Target, a ketosteroid isomerase-related protein from Streptosporangiaceae: MSVERSPQEAVTALYDAFLAGDFGAVELVLADDVQYTYLSGGPSPQRLTRRGKAEVRSFLMDISQQADLQDFSVHRILPSATTVVVQGSETARLKQQGIAVTSDWVQVFDVQAGAITHMAEYSIPVPSPTAES

Starting design, a 93-residue minibinder: GPGNYIDALLQLLDQEAVEFREKGTNPDDGEVIAMIEEVLRSVKAFGRTGEDADQAQAVADLRKHIARLKELNDPDFDKVLATFEDLLTFIAH

Modelled complex:
Amino acid sequence: MSVERSPQEAVTALYDAFLAGDFGAVELVLADDVQYTYLSGGPSPQRLTRRGKAEVRSFLMDISQQADLQDFSVHRILPSATTVVVQGSETARLKQQGIAVTSDWVQVFDVQAGAITHMAEYSIPVPSPTAES
Amino acid sequence: GPGNYIDALLQLLDQEAVEFREKGTNPDDGEVIAMIEEVLRSVKAFGRTGEDADQAQAVADLRKHIARLKELNDPDFDKVLATFEDLLTFIAH
Repeated sequence: MSVERSPQEAVTALYDAFLAGDFGAVELVLADDVQYTYLSGGPSPQRLTRRGKAEVRSFLMDISQQADLQDFSVHRILPSATTVVVQGSETARLKQQGIAVTSDWVQVFDVQAGAITHMAEYSIPVPSPTAES
Repeated sequence: GPGNYIDALLQLLDQEAVEFREKGTNPDDGEVIAMIEEVLRSVKAFGRTGEDADQAQAVADLRKHIARLKELNDPDFDKVLATFEDLLTFIAH
């Protein structure tokens, strides 16, 4: 008997595995040909693409090693058919530099057969609250 | 998101270059400023396009300047070296 994760279950499993630092579990929810795409809206916008399970896993491991995710928050999960839209935010401290980077983001996932085939992230840096007052 | 980490590191490099221009007294400051400017150009170019050729150029620039900064072995440039190393990590993969 075959048990497939729903799209939302796949996304939740990815987040749980990533936050636990369990990159074996991360690989289990990624399709072999997964694609990660990213676009930021900061002063120096960054377009990033990673393709394939190995590249995506290595990229996520590098983030975990170089940044301390102090405040990773999922605000809204909007599943629809094979797509999951997640609205969230994070504060990451870059360990070597000791600087904090706060972002509001949207992540869009495509899921097939219980595995994530595409993760697109759109992210905007959030100014410090004291800098805006 | 990882692109915002890169953006923050680029802003830090901009700040370092300004500080070297306004307040620096090290005879190597000019060389290091030129390194920063080259890295800013190539990493920003990669950031705009996401293309393999721009990635390769940014990686090549970072590796070259990391090697030179290690050869200089001057504490005045430790922040720049660390920042280039972090950029290389995020960009090379």

The site combines a helical stretch of the target, bearing F59, D62, I63 and Q66, with strands bearing Y38, L48, E90, A92, L94 and V101. Target loops around S44 and Q97 flank it. The binder sets the start of helix 1 against the strands, with helices 2 and 4 alongside. Every structure and outcome here is a computer prediction, and none is a laboratory measurement.

Trial 1 changes R to E at position 41, and predicted affinity increases. Neither side chain, in binder helix 2, keeps a lasting hold on the target. Elsewhere, binder N4 and T89 gain hydrogen bonds to target Y38 and Q66, while a few other contacts lapse. The charge reversal may act indirectly, but the contacts do not settle how. This design becomes the current lead.

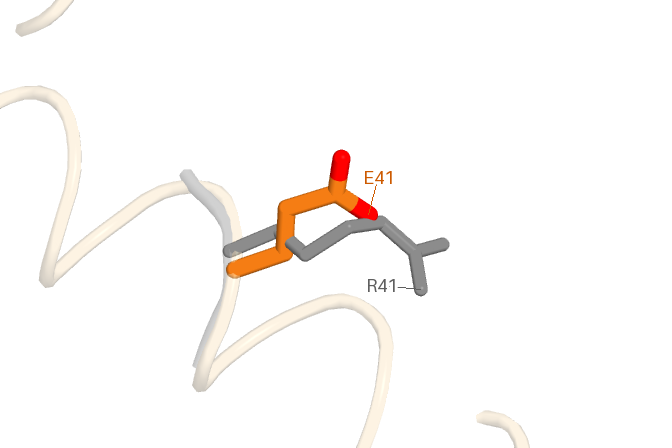
R to E at position 41, with no target residue near enough to draw; close-ups show the old side chain in gray, the new in orange and target residues in blue. The close-ups each come from a single predicted structure, whose polar contacts are dashed; the text follows the consensus of the predictions, so the two can differ.

Trial 2 combines P to H at position 2 with N to Q at position 4, and comes out behind in the prediction. Histidine touches the same target residues as proline: Y38, L48, F59 and I63. The longer glutamine keeps hydrogen bonds to target Y38 and S123 but loses the backbone bond to Y38. That loss, or a polar ring in a greasy pocket, could be responsible.

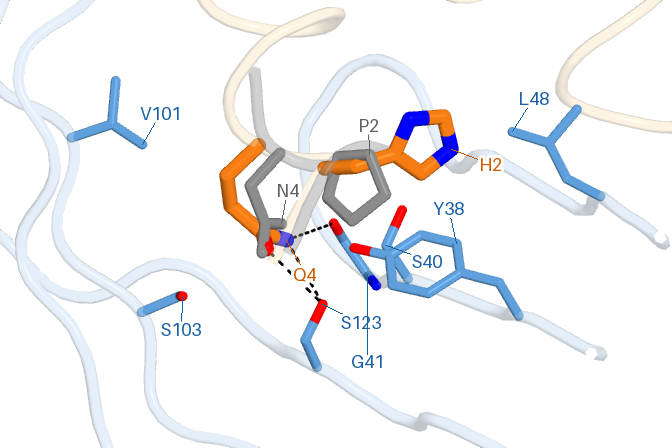
The changes at positions 2 and 4, with target Y38, L48, S103 and S123.

Trial 3, D to A at position 7 with F to V at position 46, is predicted to be severely damaging. Binder D7 hydrogen-bonds to the backbone of target S44, which alanine's methyl group cannot do. F46, in helix 2, rests against target L48, and the smaller valine loses that contact. Two supports disappear together, and the binder shifts its position.

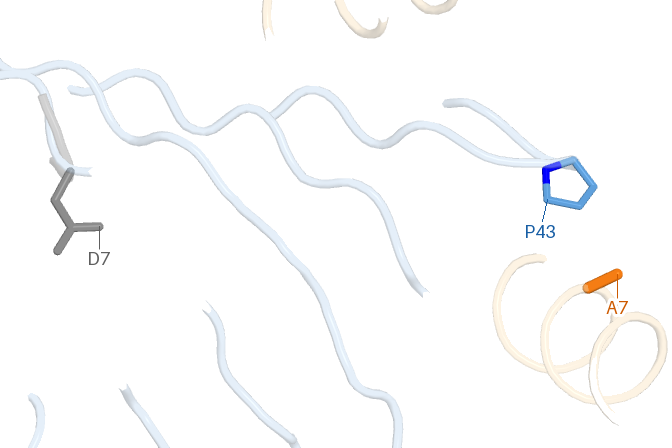
D to A at position 7 near target P43, with the old binder laid onto the new pose.

In trial 4, D to T at position 7 and L to P at position 12 score far below the current lead. Threonine retains the bond to the backbone of target S44, though it no longer nestles against that residue. Proline gives up leucine's contact with target Q97. Lacking an amide hydrogen, it probably also disturbs helix 1, although its effect is not isolated.

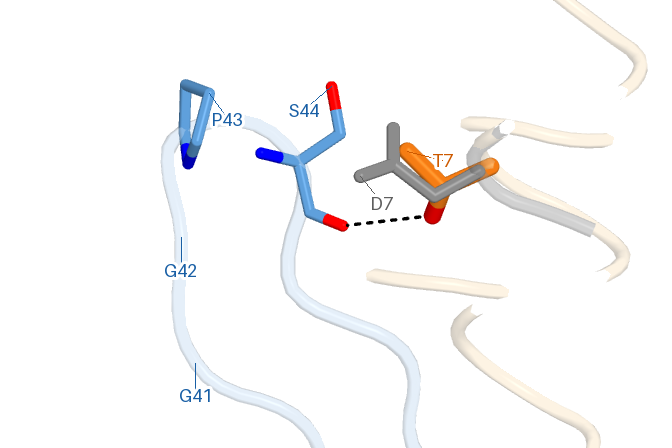
D to T at position 7, beside the target loop from G41 to S44.

Trial 5 pairs Y to V at position 5 with D to T at position 7, and predicted affinity decreases sharply. Binder Y5 lies against target A92, L94 and V101 and hydrogen-bonds to E90. Valine touches only target I63 and L94 and has no hydroxyl to offer. This time threonine also misses target S44, so helix 1 loses polar anchors at both positions.

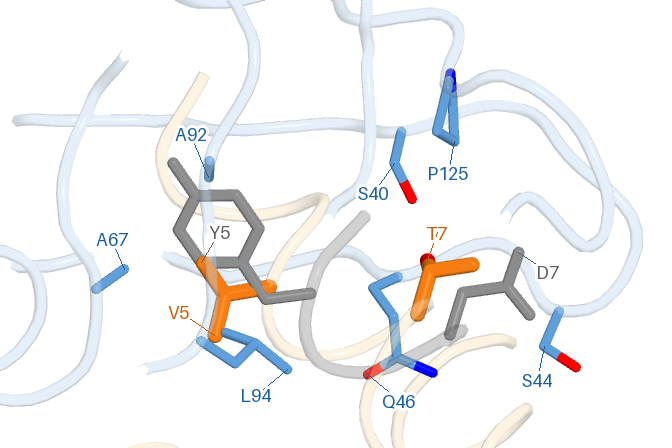
The changes at positions 5 and 7, with target S44, Q46, A92 and L94.

Trial 6 makes G to F at position 3 and A to S at position 8, a pair predicted to be very harmful. The backbone of binder G3 hydrogen-bonds to target Y38. Phenylalanine trades that bond for contact with target Y38, L48 and F59, and binder P2 loses L48, which suggests crowding. Serine, like alanine, only grazes target I99 and V101.

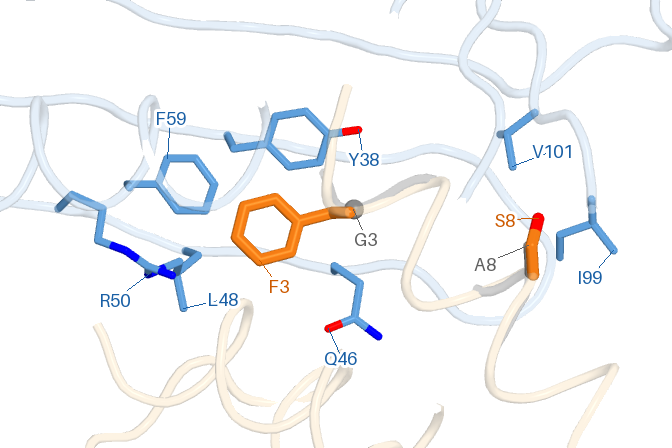
The changes at positions 3 and 8, with target Y38, L48, F59, I99 and V101.

With G to D at position 1 and T to Q at position 89, trial 7 falls behind in the prediction. Aspartate replaces a backbone bond to target E90 with bonds to Y38, S103 and S123, but brings negative charge close to target E90 and E121. Glutamine, in helix 4, bonds to target D62, Q65 and Q66. Repulsion between the acids may outweigh the added hydrogen bonds.

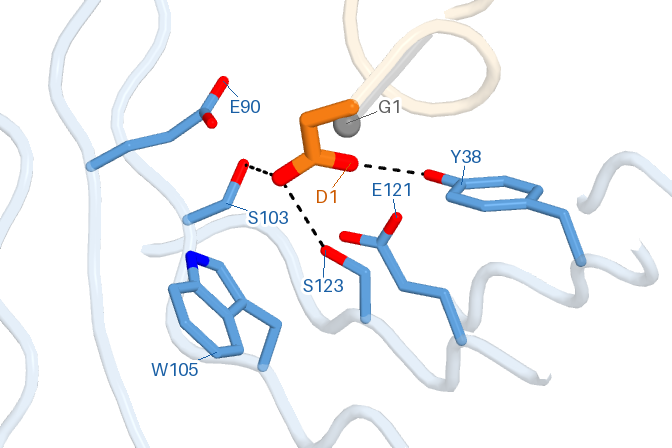
G to D at position 1, among target Y38, E90, S103, E121 and S123.

Trial 8 changes G to E at position 50 and D to S at position 86, and scores below the current lead. Glutamate extends from a binder loop to target R47, L48 and T49, where glycine merely brushed R47. Serine keeps a bond to target Q97 and adds one to Q66, while binder T89 loses its own bond to Q66. The new contacts bring no net benefit.

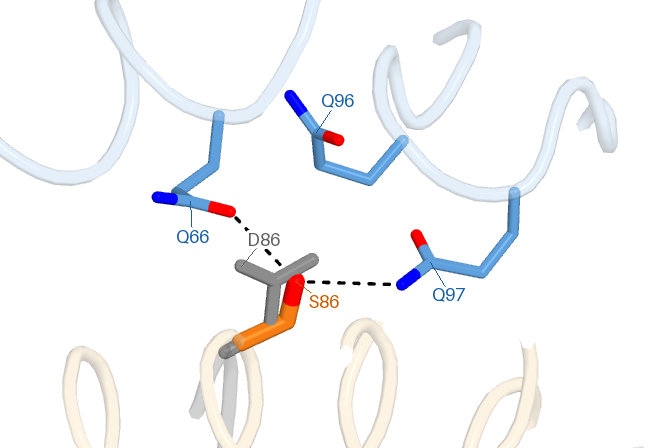
D to S at position 86, with target Q66, Q96 and Q97.

Trial 9 makes only G to N at position 50, and predicted affinity decreases. Asparagine meets target R47 and L48, but as in trial 8, binder I6 loses target L48 and binder T89 loses its bond to Q66. Glycine allows tight turns and takes little room, so a side chain here may strain the loop or nudge the binder aside.

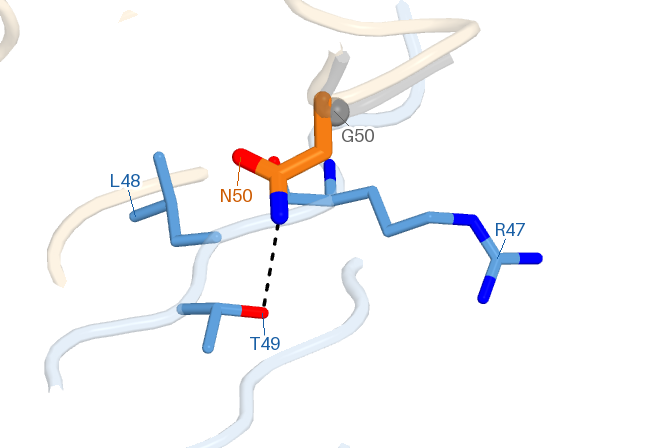
G to N at position 50, beside target R47, L48 and T49.

Trial 10, Y to F at position 5 with T to S at position 83, comes out far behind in the prediction. Phenylalanine keeps the ring against target A92, L94 and V101 but cannot bond to E90. Serine, in helix 4, gains a bond to target Q97. Both replacements of Y5 remove its hydroxyl, which suggests that this group matters, though each came with a second change.

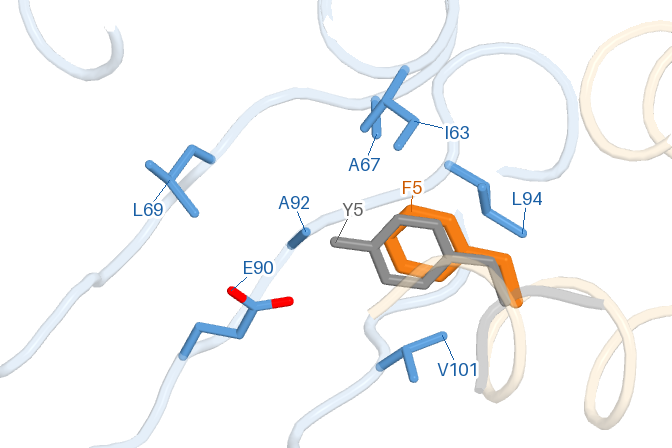
Y to F at position 5, with target E90, A92, L94 and V101.

Trial 11 joins P to L at position 2 with F to Q at position 90, and is predicted to be highly damaging. Binder P2 occupies the pocket of target Y38, L48, F59 and I63, while F90 covers target I63 and Q66. The variant has no reliable placement on the target, so its contacts cannot be read. Disturbing two neighboring nonpolar contacts at once is a plausible cause.

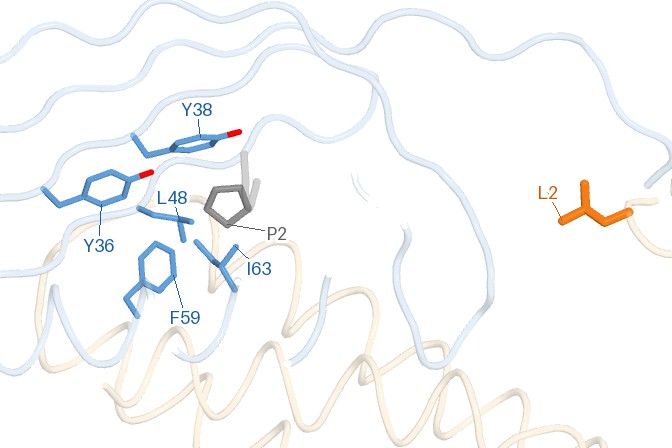
P to L at position 2 near target Y38, L48, F59 and I63, with the variant laid onto the earlier design's pose.

In trial 12, I to T at position 6 is predicted to be harmful. Isoleucine, in helix 1, spans target Q46 and L48, whereas threonine reaches only Q46. Binder P2 also loses target L48. Both side chains branch near the backbone, but the smaller, polar one probably fills this space less well.

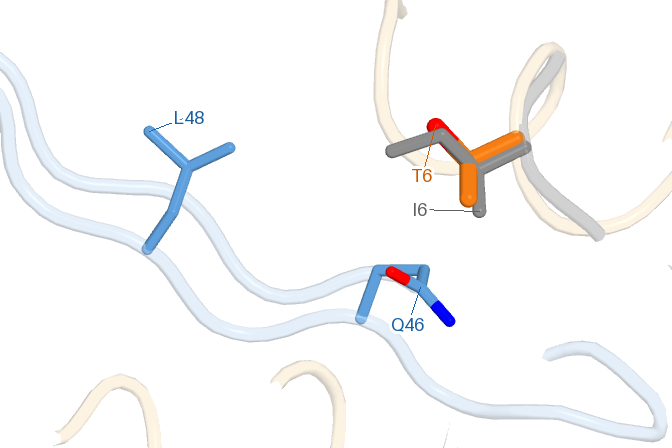
I to T at position 6, with target Q46 and L48.

Trial 13 changes F to N at position 90 and scores below the current lead. The backbone bond to target R50 survives, but the ring's contact with target I63 and Q66 gives way to a hydrogen bond with Q66. A small amide appears to be a poor substitute for nonpolar bulk here.

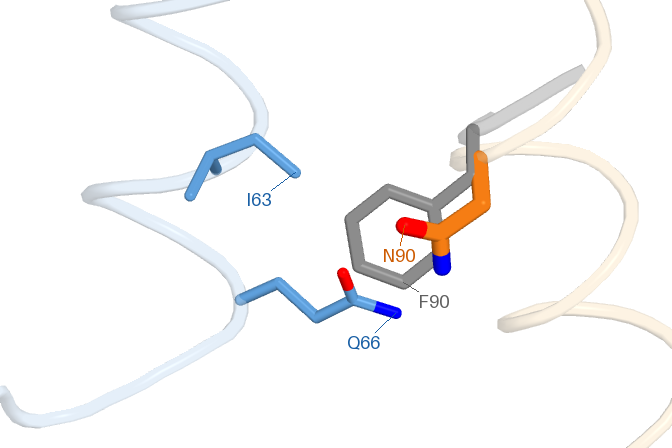
F to N at position 90, with target I63 and Q66.

Predicted affinity decreases in trial 14, which makes I to L at position 6 and H to Y at position 93. Tyrosine, at the binder's tail, keeps contact with target R50 and adds a hydrogen bond to it. Leucine keeps target Q46, but both it and binder P2 lose L48. The resemblance to trial 12 hints that isoleucine's shape counts as well as its greasiness.

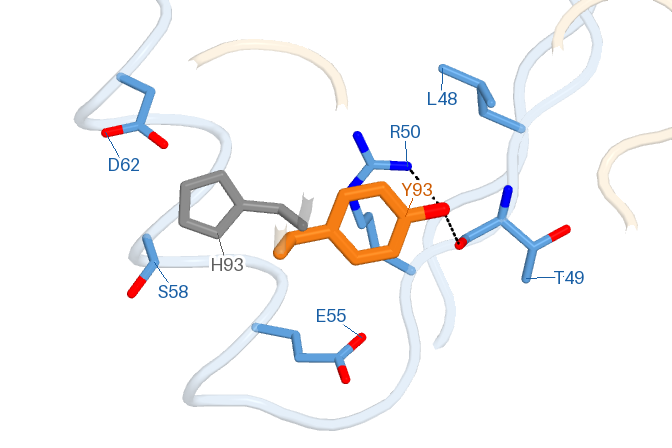
H to Y at position 93, with target R50, E55 and D62.

Trial 15, Q to R at position 11 with F to L at position 90, is predicted to be tolerated, finishing about level. Glutamine only skims target P43, and arginine finds no lasting partner. Leucine keeps the backbone bond to target R50 and contact with Q66. It loses target I63 just as asparagine did, so nonpolar character may matter more than that particular contact. The current lead stays.

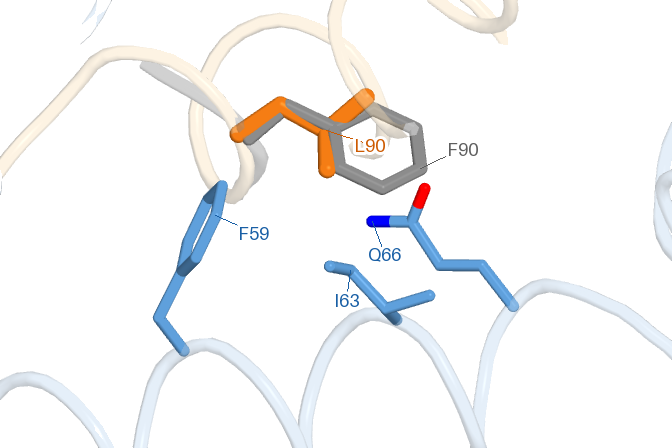
F to L at position 90, with target F59, I63 and Q66.

Trial 16 combines D to T at position 86 with T to I at position 89, and comes out ahead in the prediction. Threonine keeps the bond to target Q97 while shedding a negative charge and the contact with Q66. Isoleucine lies against target D62 and Q66, giving up a hydrogen bond to Q66. A less polar face on helix 4 may cost less to strip of water, but neither change can be credited alone. Both join E41 in the current lead.

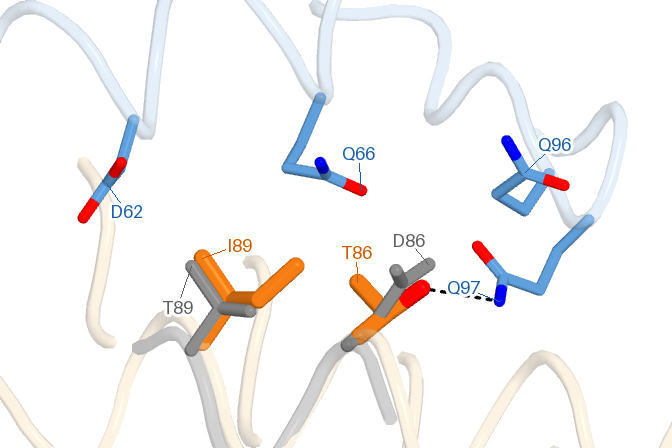
The changes at positions 86 and 89, with target D62, Q66, Q96 and Q97.

In trial 17, D to E at position 52 and A to P at position 82 are predicted to be harmless, with no clear gain. Neither acid, in helix 3, engages the target consistently. Position 82 bonds to target Q97 through its backbone, and proline preserves that bond. Neither change is carried forward.

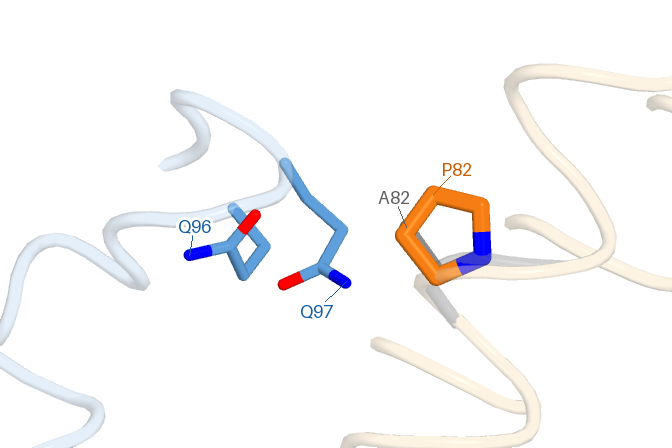
A to P at position 82, with target Q96 and Q97.

Trial 18 changes G to I at position 3, and predicted affinity decreases. The backbone bond to target Y38 remains, and binder N4 gains a bond to target S40, so the contacts do not explain the decline. Together with trial 6, the result suggests that there is little room for bulk here.

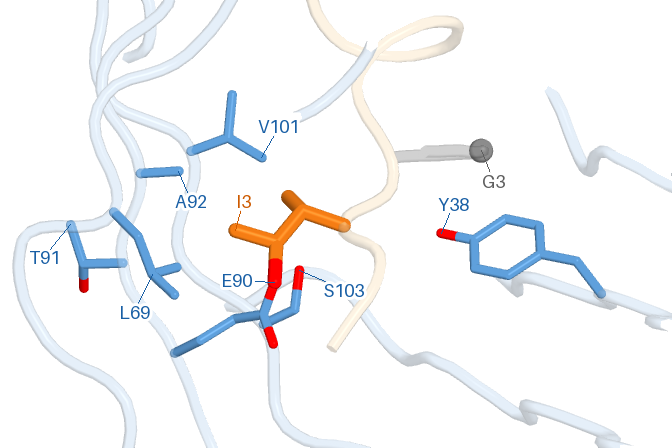
G to I at position 3 near target Y38, E90 and V101, with the old binder laid onto the new pose.

Trial 19, K to S at position 44 with G to W at position 50, scores far below the current lead. Binder K44 leans against target S44, which the short serine hardly reaches. Tryptophan meets target R47 and L48, while binder F46 loses L48. Displacement by the large ring would fit the other position 50 results, though the lost lysine may contribute.

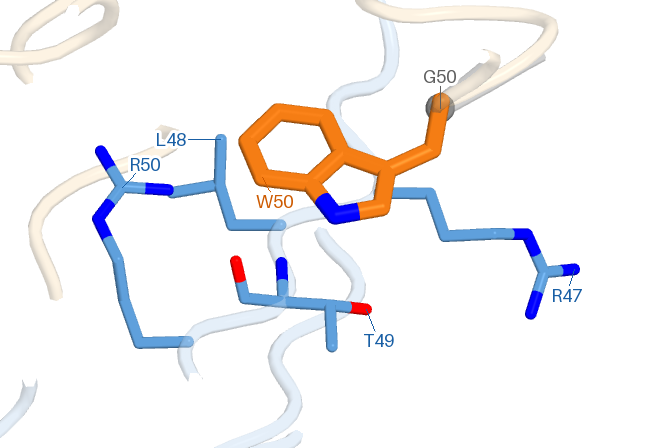
G to W at position 50, with target R47, L48, T49 and R50.

The best design overall comes from trial 16 and carries R to E at position 41, D to T at position 86 and T to I at position 89. It is predicted to bind far better than the starting design, with a confidently modelled interface.

Final design: GPGNYIDALLQLLDQEAVEFREKGTNPDDGEVIAMIEEVLESVKAFGRTGEDADQAQAVADLRKHIARLKELNDPDFDKVLATFETLLIFIAH

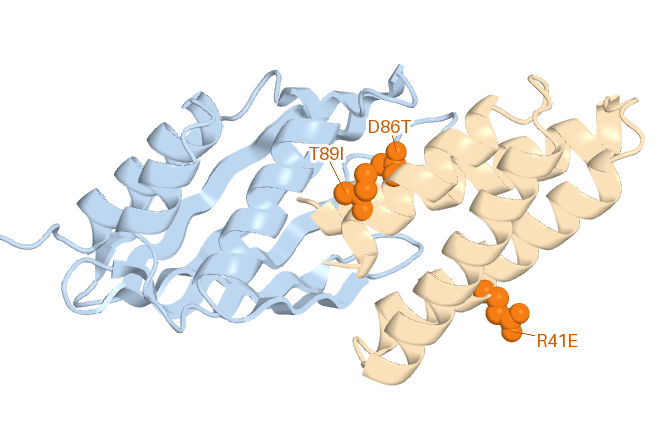
The whole final complex, with the target in pale blue, the binder in pale orange and the side chains that differ from the start as orange spheres.

Against this target, the predictions favor a closely fitted start to helix 1, although many positions were varied only in pairs. Binder G1 and G3 make backbone bonds to target E90 and Y38, P2 fills the nonpolar pocket by F59 and I63, and N4 bonds to S103 and S123. Position 5 appears to need a ring with a hydroxyl for target E90, position 6 the shape of isoleucine, and position 7 a polar partner, here aspartate, for target S44.

Further along, the favored binder keeps K44 against target S44, F46 against target L48, and glycine at position 50, with glutamate at 41 away from direct contact. Helix 4 does best with T86 bonding to target Q97, I89 against target D62 and Q66, and a large nonpolar residue at 90. The predictions argue against bulk at positions 3 and 50, an acid near target E90 and E121, proline within helix 1 at position 12, and trading nonpolar contact at position 90 for a hydrogen bond.